Engineer: The surface this antibody Fv covers combines helices, an exposed strand edge and several loops. It belongs to a 3-hydroxymyristoyl/3-hydroxydecanoyl-(acyl carrier protein) dehydratase from Bacteroidota.

Target sequence: MKYIPQGPPFVMIDELLRTGDTETLTAFTVREGHLFVDNGHFTEPGLMENMAQTAAAGMGKKAEDNQEPVRVGFIGAIKNWQLHRLPVIGDTLNTRISVLHQVMNAHIVQAVITCGGAPVAEAEFKIFLQEA

Starting design: VH: DVQLQESGPSLVKPSQTLSLTCSVTGDSVSRNSWSWIRKFPGNRLEYMGYVITPYWGYYNPSLKSRISITRDTSKNQYYLDLNSVTTEDTATYYCANYLLRYWGQGTLVTVSA VL: DIVLTQSPATLSVTPGNSVSLSCRASQSVSKSLHWYQQKSHESPRLLIKYASRRVSGIPSRFRGRGRGTRFRLSINSVETEDFGMYFCQQLFLALWTFGGGTKLEIK

Here is the predicted structure of the unmutated complex.
């Protein structure tokens, strides 16, 4: 998938389900042996990474659709982290990234992960895009 | 088995850019996320950030625009650039994988006039 | 930022005795806390992941416990190779932070 980092075991997203001006939605199924699985559970670092990579994928797709260069991004801050439960092997995660604010190269986004419609985790990210 | 080795200058002058290389063996740079950590005099450890190539990373906000972490898959290496250093950047620098299971030996970098 | 406070700063012990090292977080980190050992002139070594799960190859005399804001690393029957620095690290929030360390030294 060309908007998602290449190479196992860093596949954090199985499918980019939807992109829009202010929204990105992905799917990912938790598998035994994954880097972020510990004792049958997908861990907090894995959930955070899934959110970050969903944001990156959405921004990459949007740049291509607008015929602009894909820019390198980084997380400048994470706040309001809430964990409802850790997913287990076999769970399929849906991650929604919603842009709340955009000022120049800074984006404030809401990230929400659900599994079967039930809440898993959420946070706000401050994302910076570097000049091309 | 995964092995990491830092390389670069041991002395850097204030206001210059500190540039370090981590050489990875036993795994491909493209197969993991790779971190930089530093240990100050007095034993304080600080997580600096990581790279997920080619498009994504996380950087410690205290380092903001001073830090860049990049990779070169053809050389199986990744890099730290820290701009505008001061004497307070004197530390032992470690490369490590994302979850800090595997660490390099560490390289002491002194920032001094 | 989540601040991790380790105590004591230095712990002197005779080999064969048992010790307990403390790590306190400024807010809950659930079980997302790792413990590291660092001996002189060596790199940190991961001992315990997720508060209580010993990494493969780590001796059973090392035991971690805790949840939320209070964590402990116990070493039963300290051996001479155990002396060095011990650090806790939280990985609950993306900006991962370390405690200030506890130095375990021979009495």
């Amino acid at each position: 998938m060309k908007y998602i980092p290449q190479g196992p075991p860093f596949v954090m997203i199985d499918e980019l389900l939807r992109t829009g001006d202010t929204e990105t939605l992905t799917a990912f199924t938790v598998r035994e042996g994954h880097l972020f699985v510990d004792n049958g559970h997908f861990t907090e670092p894995g959930l955070m990474e899934n959110m970050a990579q969903t944001a990156a994928a959405g921004m990459g797709k949007k740049a291509e659709d607008n015929q602009e260069p894909v820019r390198v991004g980084f997380i400048g801050a994470i706040k309001n982290w809430q964990l409802h439960r850790l997913p287990v092997i076999g769970d399929t995660l849906n991650t929604r990234i919603s842009v709340l604010h955009q000022v120049m190269n800074a984006h404030i986004v809401q990230a929400v992960i659900t599994c079967g419609g039930a809440p898993v985790a959420e946070a706000e990210f401050k994302i910076f895009l570097q000049e091309a | 088995d995964v092995q990491l080795q830092e390389s670069g200058p041991s002395l850097v002058k204030p206001s210059q850019t500190l540039s370090l290389t981590c050489s990875v063996t036993g795994d491909s740079v493209s197969r993991n996320s790779w971190s930089w950590i530093r240990k100050f005099p007095g034993n304080r450890l600080e997580y600096m950030g990581y790279v997920i190539t080619p498009y994504w990373g996380y950087y410690n906000p205290s380092l903001k625009s001073r830090i860049s972490i990049t990779r070169d898959t053809s050389k199986n290496q990744y890099y730290l650039d820290l701009n505008s250093v001061t004497t307070e950047d004197t530390a032992t620098y470690y490369c490590a994988n994302y979850l800090l299971r595997y660490w390099g030996q560490g390289t002491l970098v002194t920032v001094s006039a | 930022d989540i601040v991790l406070t380790q105590s004591p700063a230095t712990l002197s012990v005779t080999p064969g005795n048992s010790v307990s090292l403390s790590c306190r977080a400024s807010q809950s980190v659930s079980k997302s806390l790792h413990w590291y050992q660092q001996k002189s002139h060596e790199s940190p070594r991961l001992l315990i992941k997720y508060a209580s799960r010993r990494v493969s190859g780590i001796p059973s005399r090392f035991r971690g416990r805790g949840r939320g804001t209070r964590f402990r690393l116990s070493i039963n029957s300290v051996e001479t190779e155990d002396f060095g620095m011990y650090f806790c690290q939280q990985l609950f929030l993306a900006l991962w932070t370390f405690g200030g360390g506890t130095k375990l030294e021979i009495k």

How does the antibody sit?

Analyst: Every structure and outcome here is computed, and none is measured. Numbering is sequential along each chain; binder residues carry HC or LC for heavy or light chain, and bare ones are the target's. HC CDR2 runs along the strand at G73 to I75, HC CDR3 covers F36 and P45, and the light chain meets D38, E44 and I78. Each step is compared with the incumbent, the best design so far.

Engineer: What does LC A94L, in CDR3, do?

Analyst: Predicted binding is improved, and this becomes the incumbent. Alanine reaches only I78, while leucine also touches M48 and I75. The longer side chain probably fills this hydrophobic patch better, although LC S32 loses its hydrogen bond to E44.

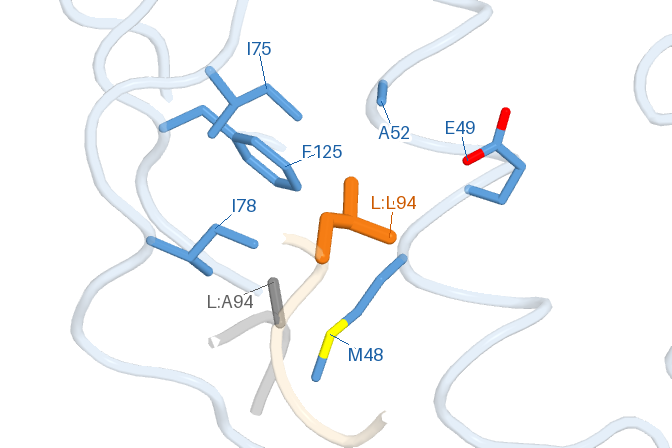
LC A94L near target M48, I75 and I78, with the old side chain gray, the new one orange and the target's residues blue. Here and below, any dashes link polar atoms that lie close in one sampled model; the discussion ignores those that don't recur across predictions.

Engineer: What about LC L91F with LC L93R, in the same loop?

Analyst: The pair is predicted to be strongly deleterious. The leucines lie against P45 and against M48 and I78, respectively, and the variant has no reliable placement. Added bulk or a charge on a greasy surface could be responsible.

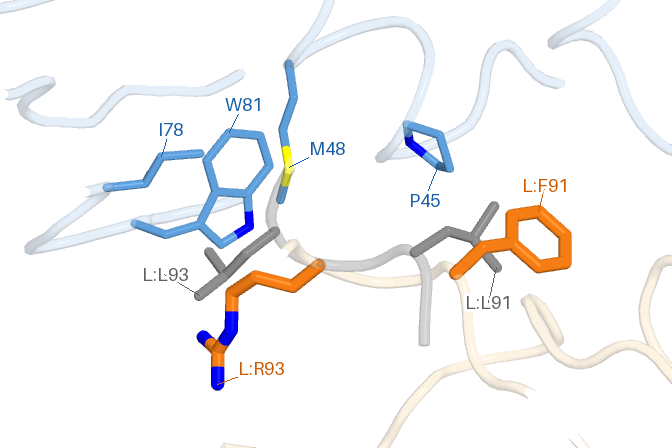
LC L91F and LC L93R with target P45, M48, I78 and W81.

Engineer: And HC S33T in CDR1 with LC Y50I in CDR2?

Analyst: Predicted binding is greatly reduced, and the binding mode becomes uncertain. HC S33 has no consistent contact in the incumbent, whereas LC Y50 rests against D38 and T43. Losing that ring is a plausible cause, but the edits are not separated.

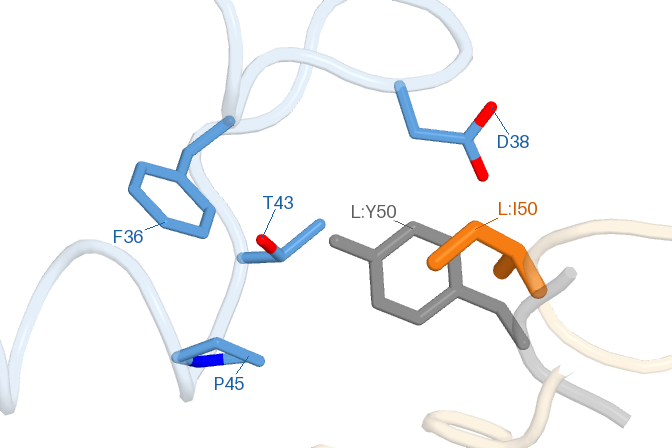
LC Y50I with target F36, D38, T43 and P45.

Engineer: How do HC S30R and HC S33Y fare together?

Analyst: They are predicted to be highly deleterious. HC S30 grazes P5 and Q6, and arginine finds no stable partner. The new tyrosine reaches F10, F36 and E49, but HC Y98 loses its L35 contact and its hydrogen bond to E49. The ring may be displacing a useful neighbor.

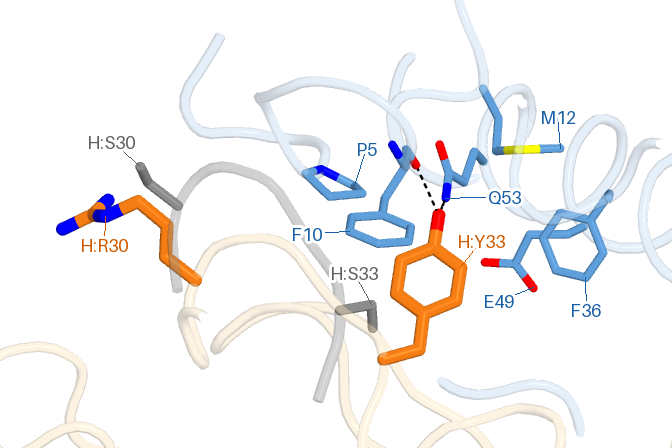
HC S30R and HC S33Y with target P5, F10, F36 and E49.

Engineer: What happens with HC N32D, also in CDR1?

Analyst: Predicted binding is sharply reduced. Asparagine sits against F10, while aspartate hardly reaches it, and heavy-chain contacts with Y3, L35 and I75 disappear. The two are similar in size, so a charge beside nonpolar residues is the likely problem.

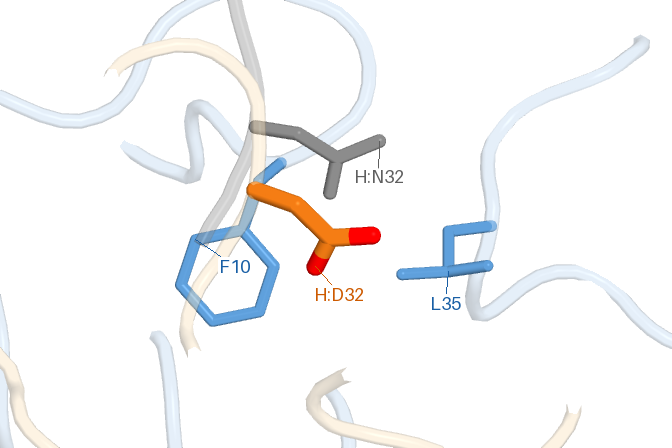
HC N32D with target F10 and L35.

Engineer: And LC F92S, in CDR3?

Analyst: This is predicted to be beneficial and joins the incumbent. Phenylalanine leans on E44 and M48; serine instead hydrogen-bonds to E44, and a hydroxyl plausibly suits that carboxylate better. HC Y55 and HC G57 also gain backbone hydrogen bonds to the strand, though HC Y98 loses its bond to E49.

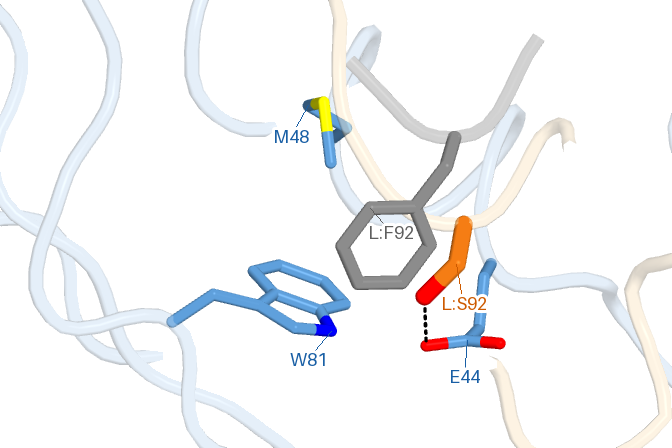
LC F92S with target E44, M48 and W81.

Engineer: What does LC S92W do at that position?

Analyst: Predicted binding is much reduced. Tryptophan touches E44 and W81, but the serine's hydrogen bond is gone, as is the one from LC S32 to E44. With both aromatics behind serine, this position seems to prefer something small and polar.

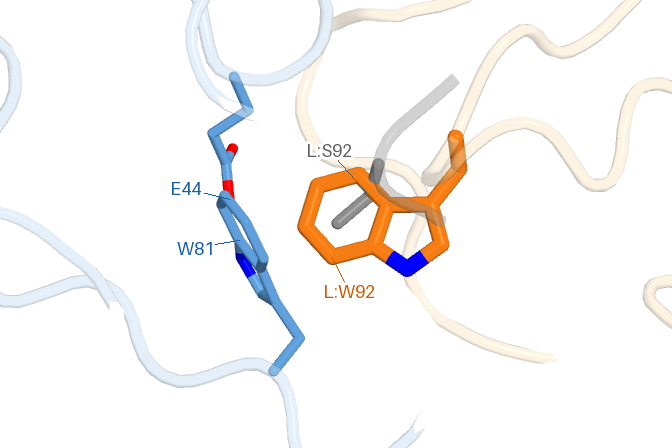
LC S92W with target E44 and W81.

Engineer: What about LC L91A with LC S92F?

Analyst: That combination is predicted to be severely deleterious, and no dependable pose emerges. It shortens the side chain covering P45 and removes a hydroxyl bonded to E44. Serine has already outdone phenylalanine here, so the alanine's share is unknown.

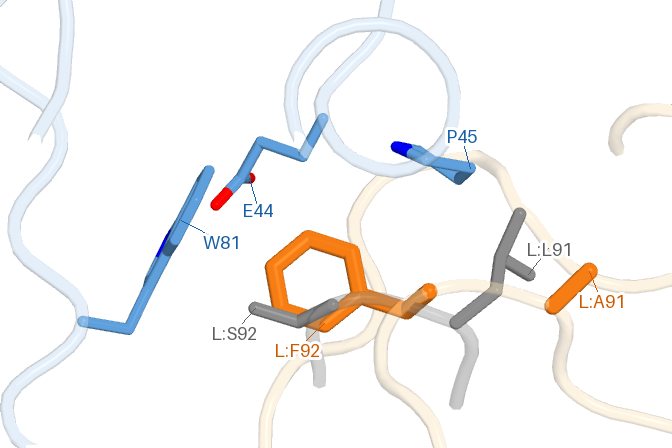
LC L91A and LC S92F with target E44, P45 and W81.

Engineer: And HC G57I in CDR2 with HC Y98F in CDR3?

Analyst: Predicted binding is heavily reduced, with the antibody's position unresolved. HC G57 pairs through its backbone with G73 and I75, and HC Y98 lies against F36. A branched side chain might disturb the pairing, or the lost hydroxyl might matter.

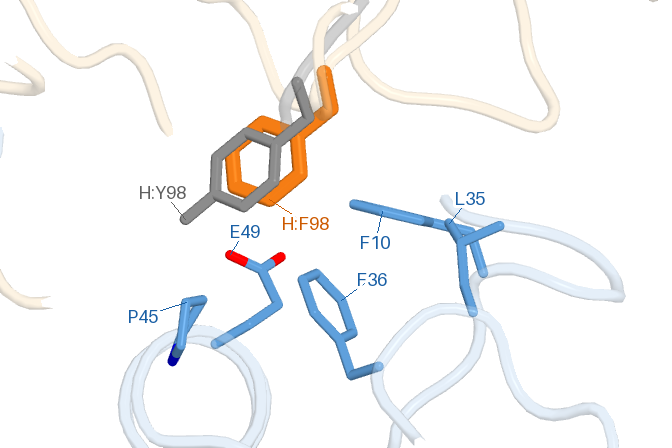
HC Y98F with target F10, L35, F36, P45 and E49.

Engineer: How about HC P54E in CDR2 with LC S30Y in CDR1?

Analyst: Together they are predicted to be beneficial, and both enter the incumbent. The proline only skims V72, and glutamate holds no lasting contact. LC S30 brushes E44 and L83, while tyrosine settles against L83. That added nonpolar contact is a reasonable explanation, though neither edit appears alone.

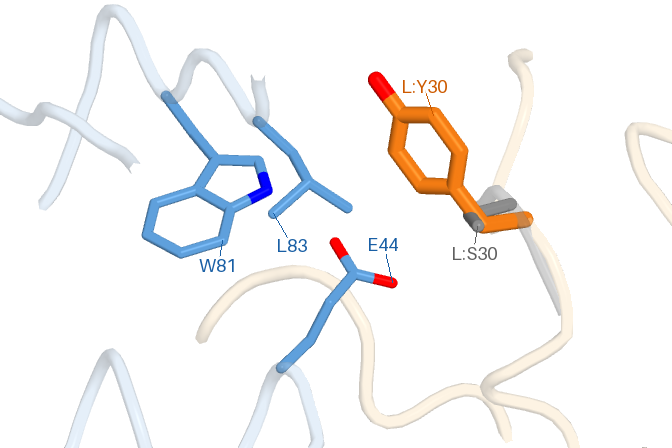
LC S30Y with target E44, W81 and L83.

Engineer: What does LC L91F do by itself?

Analyst: Predicted binding is reduced by a wide margin. Phenylalanine touches P45 just as leucine does, and LC L93 even gains M48, so the contacts do not explain the loss. This edit could, however, account for the earlier result with LC L93R.

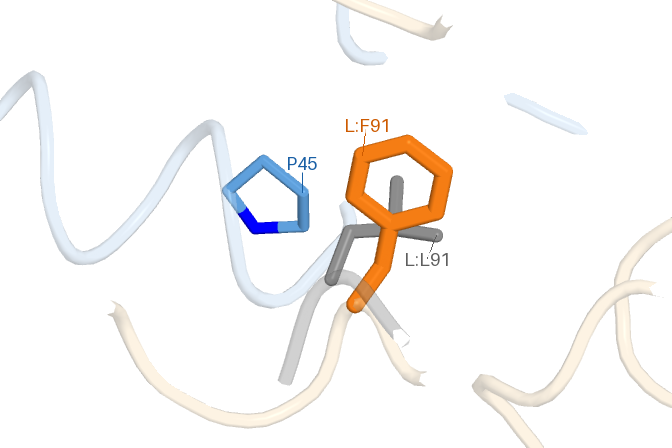
LC L91F with target P45.

Engineer: And LC S32F, in CDR1?

Analyst: It is predicted to be strongly deleterious, leaving no trustworthy pose. Serine hydrogen-bonds to E44 in the incumbent. Phenylalanine cannot, and its ring probably crowds the site.

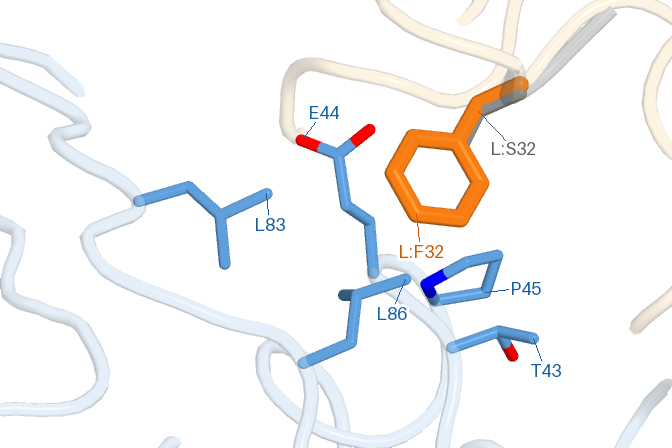
LC S32F, laid onto the incumbent's pose, with target T43, E44, P45 and L83.

Engineer: What about HC N32Y with HC G57S?

Analyst: Predicted binding is improved, so both are carried forward. Asparagine by now only grazes F10 and L35, whereas tyrosine rests against P9 and L35, a surface likely to suit a neutral ring. Serine keeps glycine's backbone bonds to G73 and I75. The new contacts point toward the tyrosine, but the credit cannot be divided.

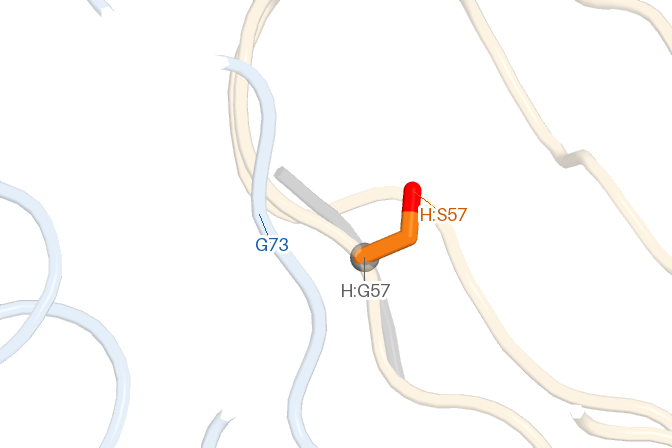
HC G57S with target G73.

Engineer: And HC Y32D with HC Y55R, in CDR1 and CDR2?

Analyst: This step is predicted to be deleterious. Aspartate gives up P9 and only brushes Q6, F10 and L35. Arginine retains the tyrosine's contacts with V70 and V72 and its backbone bond to G73. New heavy-chain hydrogen bonds to P5 and Q6 do not compensate. The aspartate is the likelier cause, given its earlier showing.

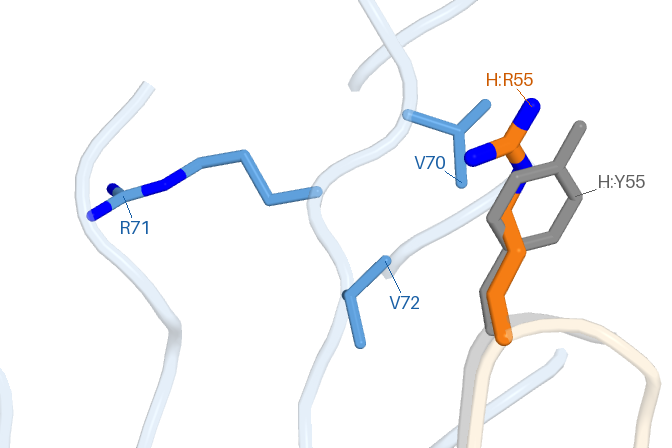
HC Y55R with target V70, R71 and V72.

Engineer: How does HC Y98W fare?

Analyst: Predicted binding is reduced. Both rings touch F36, P45 and E49, but tryptophan lacks the tyrosine's hydrogen bond to the P45 backbone, and HC Y58 loses I78. The hydroxyl therefore appears useful.

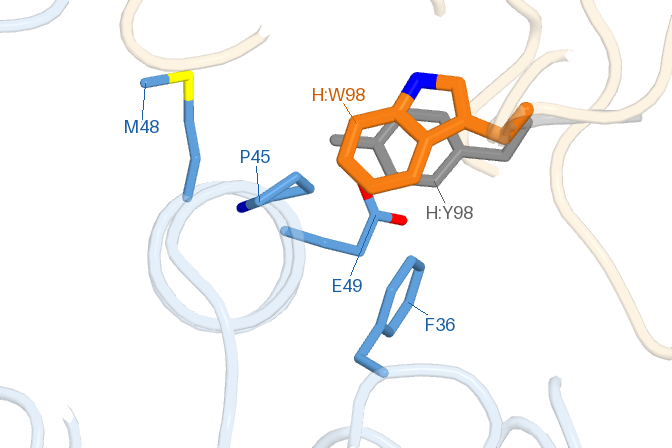
HC Y98W with target F36, P45, M48 and E49.

Engineer: And HC S30T, in CDR1?

Analyst: The edit is predicted to be neutral, and the incumbent stays. Serine skims Q6, and threonine skims Q6 and G7. At this fringe, an extra methyl seems to matter little.

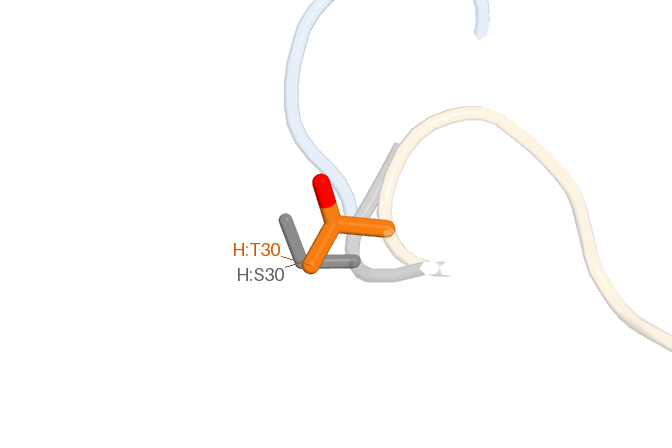
HC S30T, with no target residue close enough to be drawn.

Engineer: Which design is best overall?

Analyst: The one carrying LC S30Y, LC F92S, LC A94L, HC N32Y, HC P54E and HC G57S. Its predicted binding is greatly improved over the start, and its interface is modelled with confidence.

Final design: VH: DVQLQESGPSLVKPSQTLSLTCSVTGDSVSRYSWSWIRKFPGNRLEYMGYVITEYWSYYNPSLKSRISITRDTSKNQYYLDLNSVTTEDTATYYCANYLLRYWGQGTLVTVSA VL: DIVLTQSPATLSVTPGNSVSLSCRASQSVYKSLHWYQQKSHESPRLLIKYASRRVSGIPSRFRGRGRGTRFRLSINSVETEDFGMYFCQQLSLLLWTFGGGTKLEIK

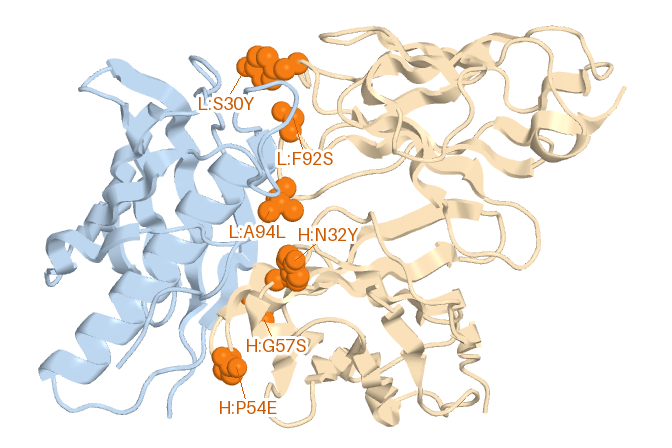
The whole final complex, with the target pale blue, the binder pale orange and side chains that differ from the start as orange spheres.

Engineer: What does this target want from a binder?

Analyst: The predictions favor backbone pairing with G73 and I75 through HC Y55, HC S57 and HC Y59, with a small residue at HC 57 and HC W56 against A56, M59 and I127. They favor small hydroxyl side chains at LC 32 and LC 92 for E44, and leucines at LC 91, LC 93 and LC 94 over P45, I78 and M48. Tyrosine suits HC 98, where it covers F36 and bonds to the P45 backbone. Tyrosines at HC 32 and LC 30 cover L35 and L83, though each arrives with another edit. HC S33 and HC Y50 hydrogen-bond to E49, while LC K49 and LC R53 form salt bridges with D38 beside LC Y50.

The predictions argue against aromatics at LC 32, LC 91 and LC 92, aspartate at HC 32 and tryptophan at HC 98. Larger side chains appear to help on open nonpolar patches, but not where they displace a hydrogen bond.